The target was the tail assembly chaperone.

Target sequence: MVEIIDLSTLSPTPVIVKIGNGEEIEEIDLTIVPARGTLLLSEATQRHGGWEKIPDDEMIPAIAAICGQANPKITAEWLETKLTRPQLAGLTQVVLAQAFRRWGDKKDDNEQEPSEKNR

Starting binder sequence: SNMRADMRNFFLRMAREAAREGDDELIRKLAKQVSIEAIEETLERLKTEGGGKPVNKRVIRVLEEALKRKKEAEAN

Modelled complex:
Amino acid sequence: MVEIIDLSTLSPTPVIVKIGNGEEIEEIDLTIVPARGTLLLSEATQRHGGWEKIPDDEMIPAIAAICGQANPKITAEWLETKLTRPQLAGLTQVVLAQAFRRWGDKKDDNEQEPSEKNR
Amino acid sequence: SNMRADMRNFFLRMAREAAREGDDELIRKLAKQVSIEAIEETLERLKTEGGGKPVNKRVIRVLEEALKRKKEAEAN
Repeated sequence: MVEIIDLSTLSPTPVIVKIGNGEEIEEIDLTIVPARGTLLLSEATQRHGGWEKIPDDEMIPAIAAICGQANPKITAEWLETKLTRPQLAGLTQVVLAQAFRRWGDKKDDNEQEPSEKNR
Repeated sequence: SNMRADMRNFFLRMAREAAREGDDELIRKLAKQVSIEAIEETLERLKTEGGGKPVNKRVIRVLEEALKRKKEAEAN
């Protein structure tokens, strides 16, 4: 009997955000958050003692770094000038959810091989 | 600054979703991402607004243990 191994369940669930106002609506594919963006958020979280304590002048650039990888139009200036506060908060929450999923996966768990050194 | 309440509400939503899935470890990981003050406020809300519901009881139990650990770690 041939055993079928279905790896399709390993594919990430798509997360695509459509956001903006008027004719400046953008789509942002947040399915996979880049590692450098998750690092910025995790470091800011630790430095400030909680993600809810990260000030806007650090949070917005981190969100921009993450979103800009998927859509280069999303810059810190775009976020500050083209979104309402509720829109920015909502985008921030989606980005945090996606980034948190990734940094929960990255405690001492290197991608393909351990770093040759374990804790 | 203006996003602090939004981020605390977000924390509570994620913790409840983890509890619905029975994922206590995810709740513990979430507790590491927020301040002691945020955990304390979340516990107060849960106990005041629905502490009898099973999902909320689970979040309360796990967060109380996480809060104790977090206070001990920050005291050192």

All structures and changes in binding described here were predicted by computation, and none was measured.

The first variant combined M to A at position 7 with K to R at position 29, and it ranked far worse than the starting design. In the binder's first helix, M7 had rested against target E52, T92 and Q93, while K29 in the second helix had only grazed the target. The variant could not be placed reliably, so its contacts were unknown. Alanine may have left a hollow at position 7, but the two mutations were not tested separately.

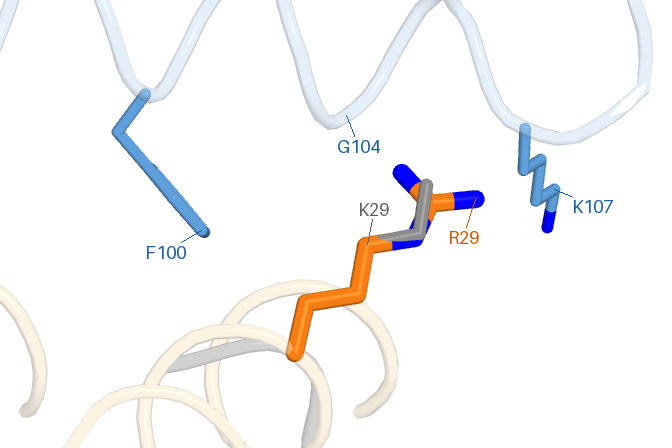
K to R at position 29, overlaid on the earlier design's pose, with the old side chain in gray, the new one in orange and target F100, G104 and K107 in blue. In every panel, a dashed line is a polar contact in that particular model; the text follows the consensus of the predictions, so the two can differ.

On its own, K to Y at position 29 was predicted to be deleterious. The tyrosine settled against target F100, and binder F11 gained contact with target W51, but binder M14, L26 and L30 all lost contact with F100. The bulky ring may have displaced more useful packing than it supplied.

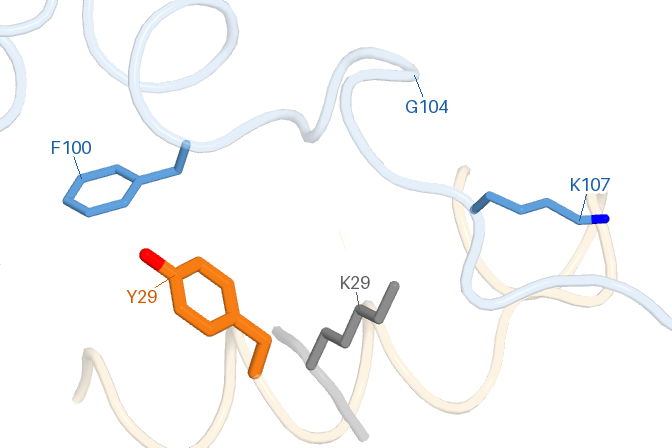
K to Y at position 29, with target F100, G104 and K107.

Changing R to E at position 4 gave a variant that ranked better. The arginine, in the first helix, had only brushed target E52 and K53. Glutamate lay against both and formed a salt bridge with K53, although binder R8 now also sat near that lysine's positive charge. The gain could have come from the new bridge or simply from removing a positive side chain beside K53. This variant became the best design so far.

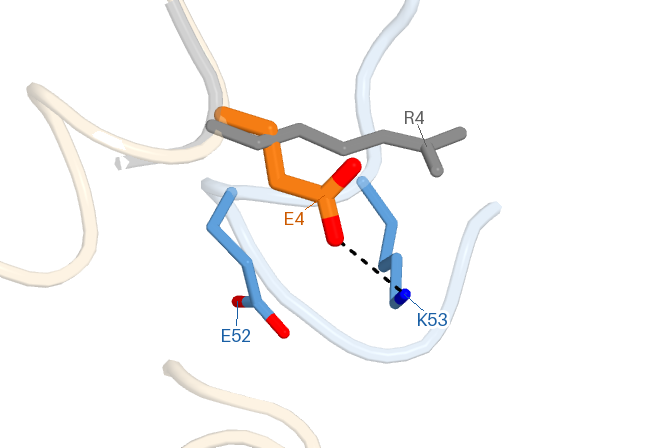
R to E at position 4, with target E52 and K53.

Together, R to Y at position 13 and A to G at position 38 were predicted to be strongly deleterious. Binder R13 had hydrogen-bonded to target Q93, whereas tyrosine found no lasting contact. In the third helix, glycine lacked the methyl group that A38 had set against target E52, and it may also have loosened the helix. Either mutation could have been responsible, and a new salt bridge between binder R8 and target E52 did not compensate.

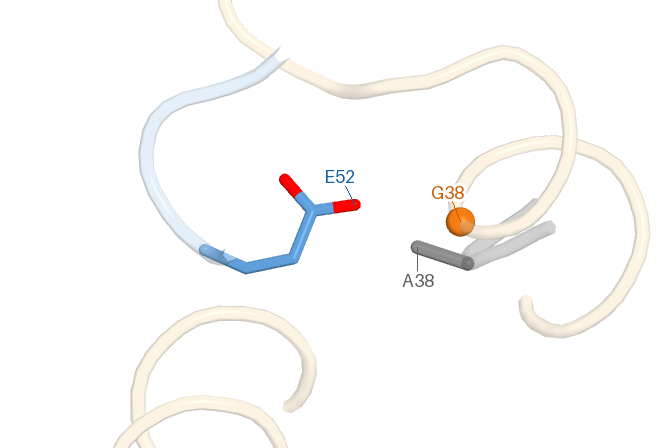
A to G at position 38, with target E52.

A variant with F to Y at position 11 and L to A at position 26 ranked far worse than the best design so far. Tyrosine made fuller contact with target W51 than phenylalanine had, but binder positions 26 and 30 both came away from target F100. Placing a hydroxyl in nonpolar surroundings or shifting binder L30 might have been costly, though the contacts did not single out a cause.

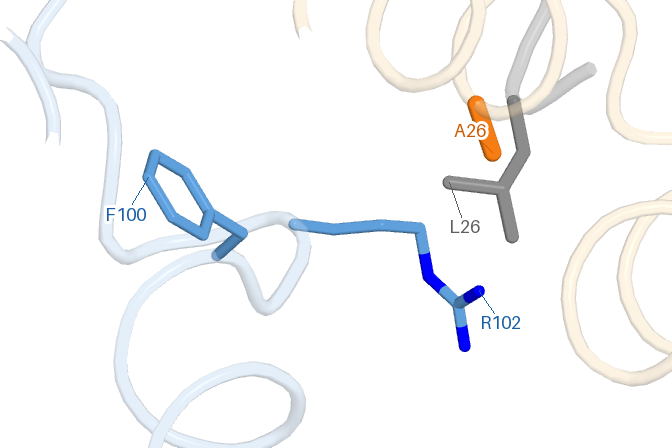
L to A at position 26, with target F100 and R102.

Pairing M to Q at position 14 with L to G at position 26 was predicted to be neutral. Both original side chains had touched target F100, and neither replacement kept a stable contact with the target. These contacts therefore seemed dispensable, which suggested that the loss of binder L26's packing did not by itself explain the previous variant. Neither mutation was kept.

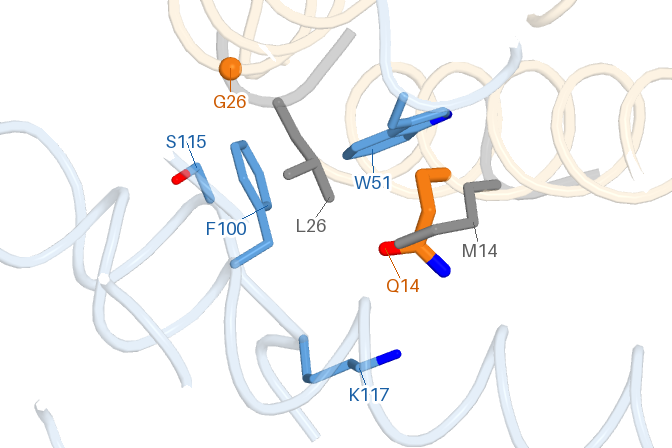
M to Q at position 14 and L to G at position 26, with target W51 and F100.

With M to W at position 7, the design ranked far worse. Methionine had contacted target E52, T92 and Q93 and made a backbone hydrogen bond to W51. Tryptophan pressed against target W51, M59 and L96 but gave up that bond and the Q93 contact. Nearby, binder E4 lost its packing and salt bridge with target K53, and binder R8 came off target E52. The large, rigid ring probably crowded the site and disturbed its neighbours.

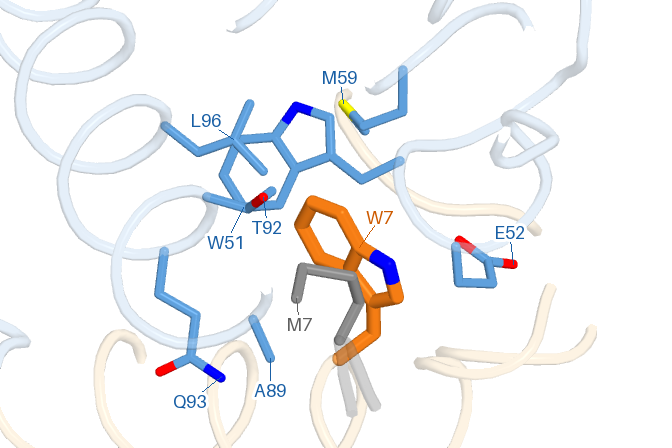
M to W at position 7, with target W51, E52, M59, T92, Q93 and L96.

The combination of D to Q at position 6 and R to L at position 8 was predicted to be deleterious. Glutamine kept the contact with target A89 and added a hydrogen bond to Q93. Leucine stayed against target E52 while removing a positive charge near K53. These changes looked favorable, and apart from lost packing between binder E4 and target K53, the contacts offered little explanation.

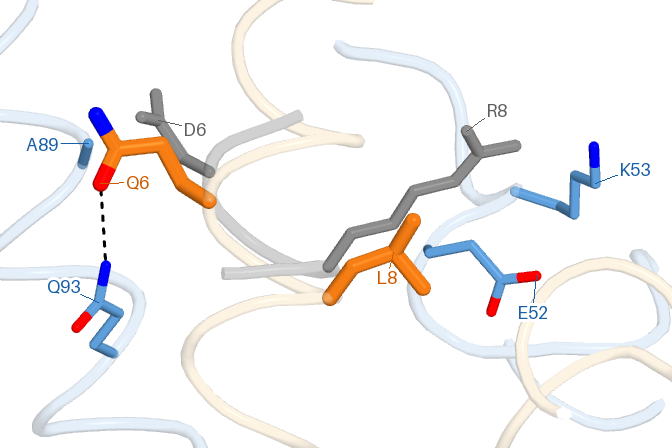
D to Q at position 6 and R to L at position 8, with target E52, K53, A89 and Q93.

Introducing M to L at position 7 along with E to A at position 25 was predicted to be beneficial. Leucine remained against target E52 and traded methionine's contacts with T92 and Q93, and its backbone hydrogen bond, for packing against target W51 and L96. A compact, branched side chain plausibly suited these hydrophobic neighbours. Position 25 had no persistent target contact before or after, but alanine could have helped through helix stability or overall charge, so the credit could not be assigned. Both mutations joined E4 in the best design so far.

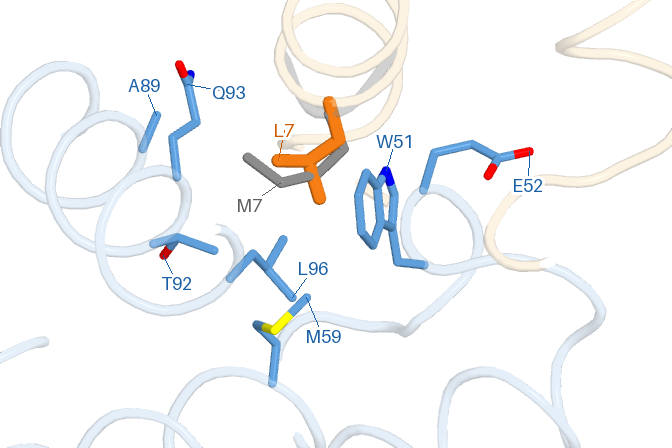
M to L at position 7, with target W51, E52, T92, Q93 and L96.

The mutation E to A at position 4 left the ranking about the same. Alanine only skimmed target E52, losing the salt bridge to K53 but also relieving glutamate's closeness to the negative E52. These effects may have cancelled, and the earlier gain at this position may have owed more to removing arginine than to forming the bridge. The binder retained E4.

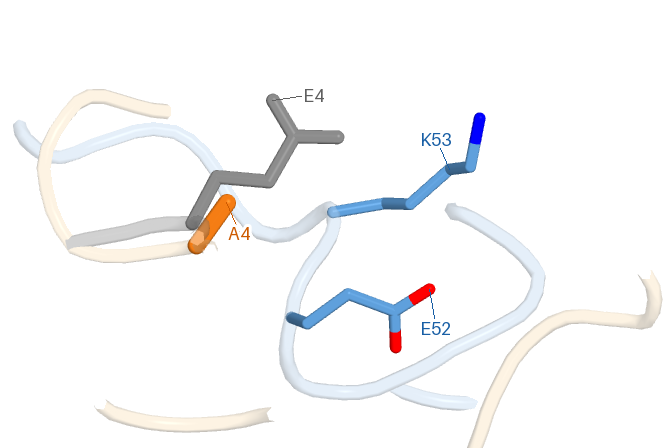
E to A at position 4, with target E52 and K53.

A variant carrying K to L at position 29 and Q to M at position 33 was predicted to be neutral. Leucine touched target F100, as lysine did in the best design so far, and also reached G104. Methionine lost glutamine's hydrogen bond to target W103 and its F100 contact, but it still lay against W51 and W103 and kept the backbone hydrogen bond with W51. Binder M14 regained contact with target F100, perhaps offsetting the losses. The pair was not carried forward.

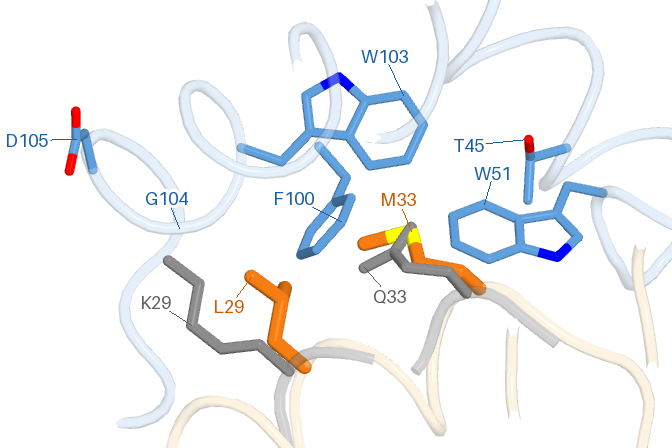
Q to M at position 33 and K to L at position 29, with target W51, F100, W103 and G104.

When L to W at position 30 was combined with S to I at position 35, the design ranked far worse. Binder L30 had nestled against target W51 and F100. Binder S35, in the loop after the second helix, had hydrogen-bonded to target G49 and E52 and touched K53. No dependable bound arrangement emerged for the variant. Tryptophan may have been too large, or isoleucine, branched and lacking a hydroxyl, may have disrupted the loop's hydrogen bonds.

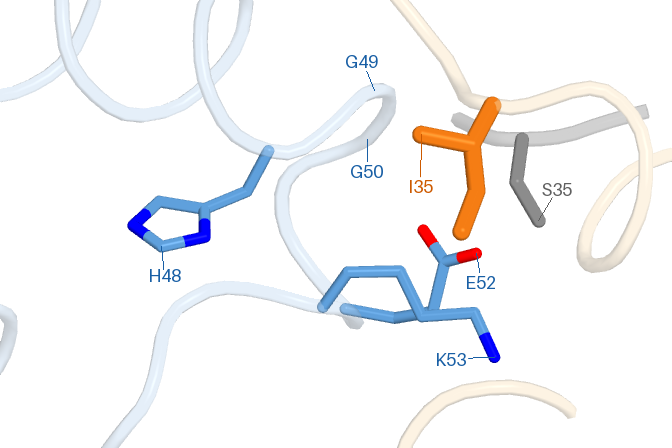
S to I at position 35, overlaid on the earlier design's pose, with target G49, G50, E52 and K53.

Changing R to I at position 28 and Q to R at position 33 made little difference to the ranking. Position 28 stayed clear of the target. Arginine at position 33 lost the hydrogen bond to target W103 but preserved the backbone bond with W51 and the packing against W51, F100 and W103, while binder L30 slipped off target W51. As with methionine, a long side chain on an unchanged backbone appeared sufficient. The best design so far stood.

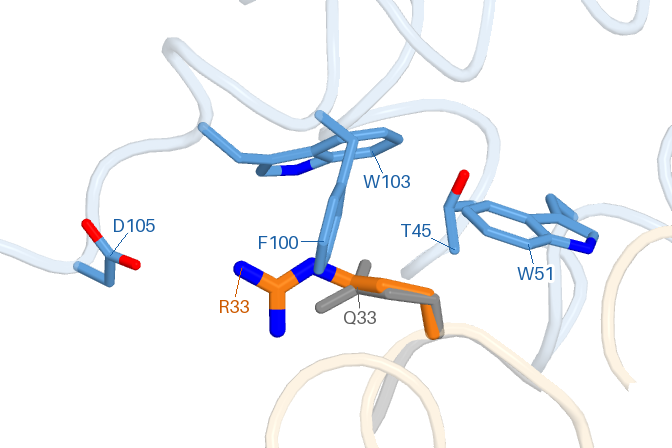
Q to R at position 33, with target W51, F100, W103 and D105.

The pair S to Y at position 1 and E to L at position 4 was predicted to be strongly deleterious. Serine had lightly touched target I54, P55 and D56, whereas tyrosine held no contact. Leucine stayed on target E52 but lost K53. Binder M3 and D6 also came away from target M59 and A89, respectively. Since alanine had been tolerated at position 4, a disturbance at the start of the first helix seemed a likelier cause than the missing salt bridge alone.

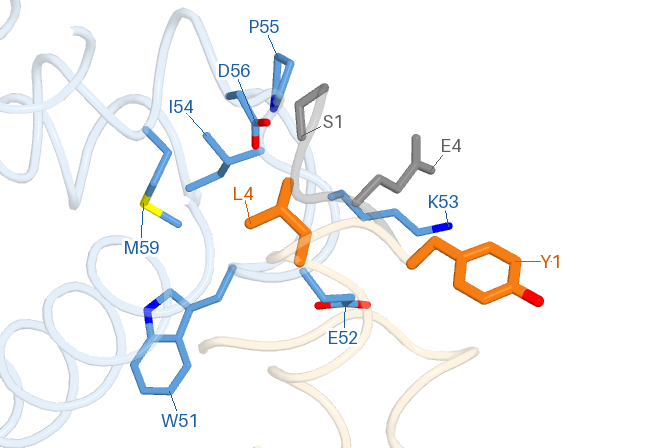
E to L at position 4 and S to Y at position 1, with target E52, K53, I54, P55, D56 and M59.

With K to R at position 32 and E to D at position 37, the variant ranked about level with the best design so far. Arginine just reached target D108, where lysine had made no regular contact. In the third helix, aspartate preserved the salt bridge to target K53 but sat near the like-charged E52, and binder M14 picked up target F100. Both mutations conserved charge, which may explain the tolerance. Neither was adopted.

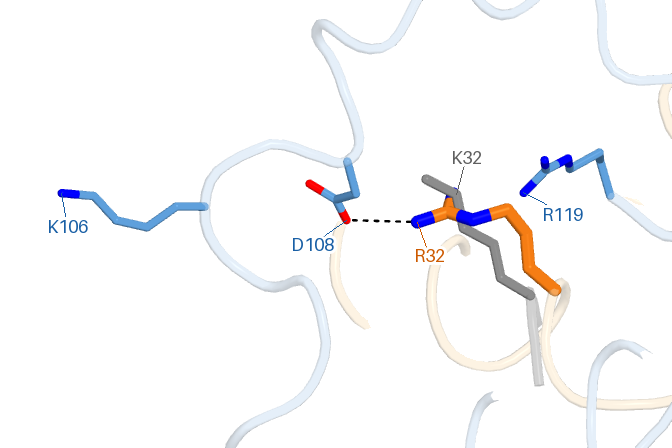
K to R at position 32, with target K106, D108 and R119.

The mutation N to H at position 2 was predicted to be neutral. Both residues, just ahead of the first helix, leaned against target R85. Binder M14 gained contact with target F100 as binder L30 lost contact with target W51, apparently an even exchange. The binder kept N2.

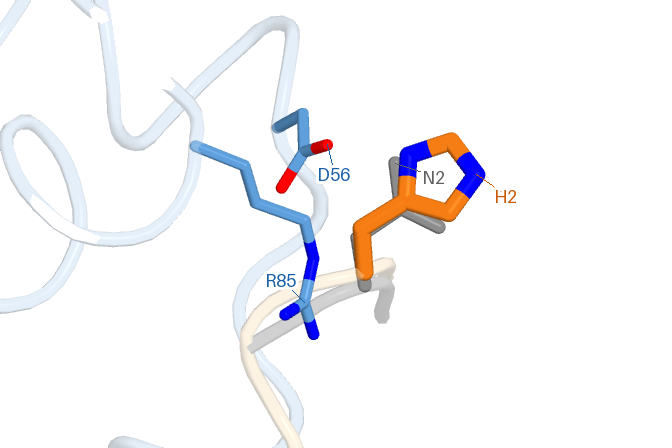
N to H at position 2, with target D56 and R85.

The best design overall carried R to E at position 4, M to L at position 7 and E to A at position 25. It ranked far better than the starting design, and its interface was predicted with confidence.

Final binder sequence: SNMEADLRNFFLRMAREAAREGDDALIRKLAKQVSIEAIEETLERLKTEGGGKPVNKRVIRVLEEALKRKKEAEAN

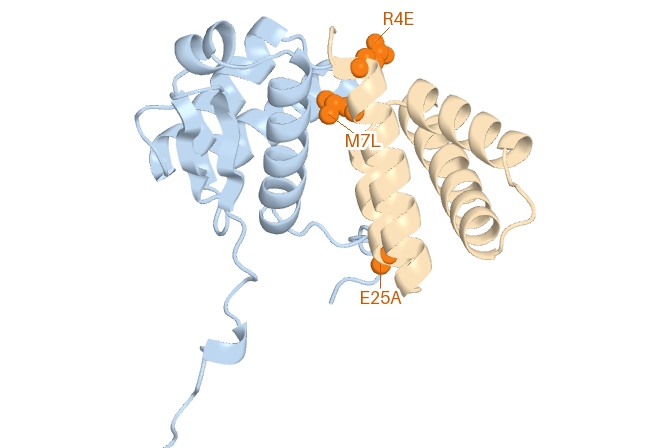
The whole final complex, with the target in pale blue, the binder in pale orange and the side chains that differ from the start as orange spheres.

Overall, the predictions favored a binder that covered the target's hydrophobic W51, L96 and F100 without crowding them. In the final model, binder L7 and F10 lay against target W51 and L96, and binder L30 spanned target W51 and F100. Position 7 appeared to want a medium-sized hydrophobic side chain such as leucine. Position 33 accepted the long side chains of glutamine, methionine and arginine, each retaining the backbone bond to target W51. Binder M14 and L26 seemed less important.

Around target E52 and K53, the predictions favored glutamate or alanine over arginine at binder position 4, and accepted either acidic residue at position 37. They also supported keeping the small S35 and A38 beside target E52, and R13 as a hydrogen-bond partner for target Q93, although these were only changed in pairs. The clearest things to avoid were tryptophan at position 7 and tyrosine at position 29, large rings that made contacts of their own while neighbouring residues lost theirs.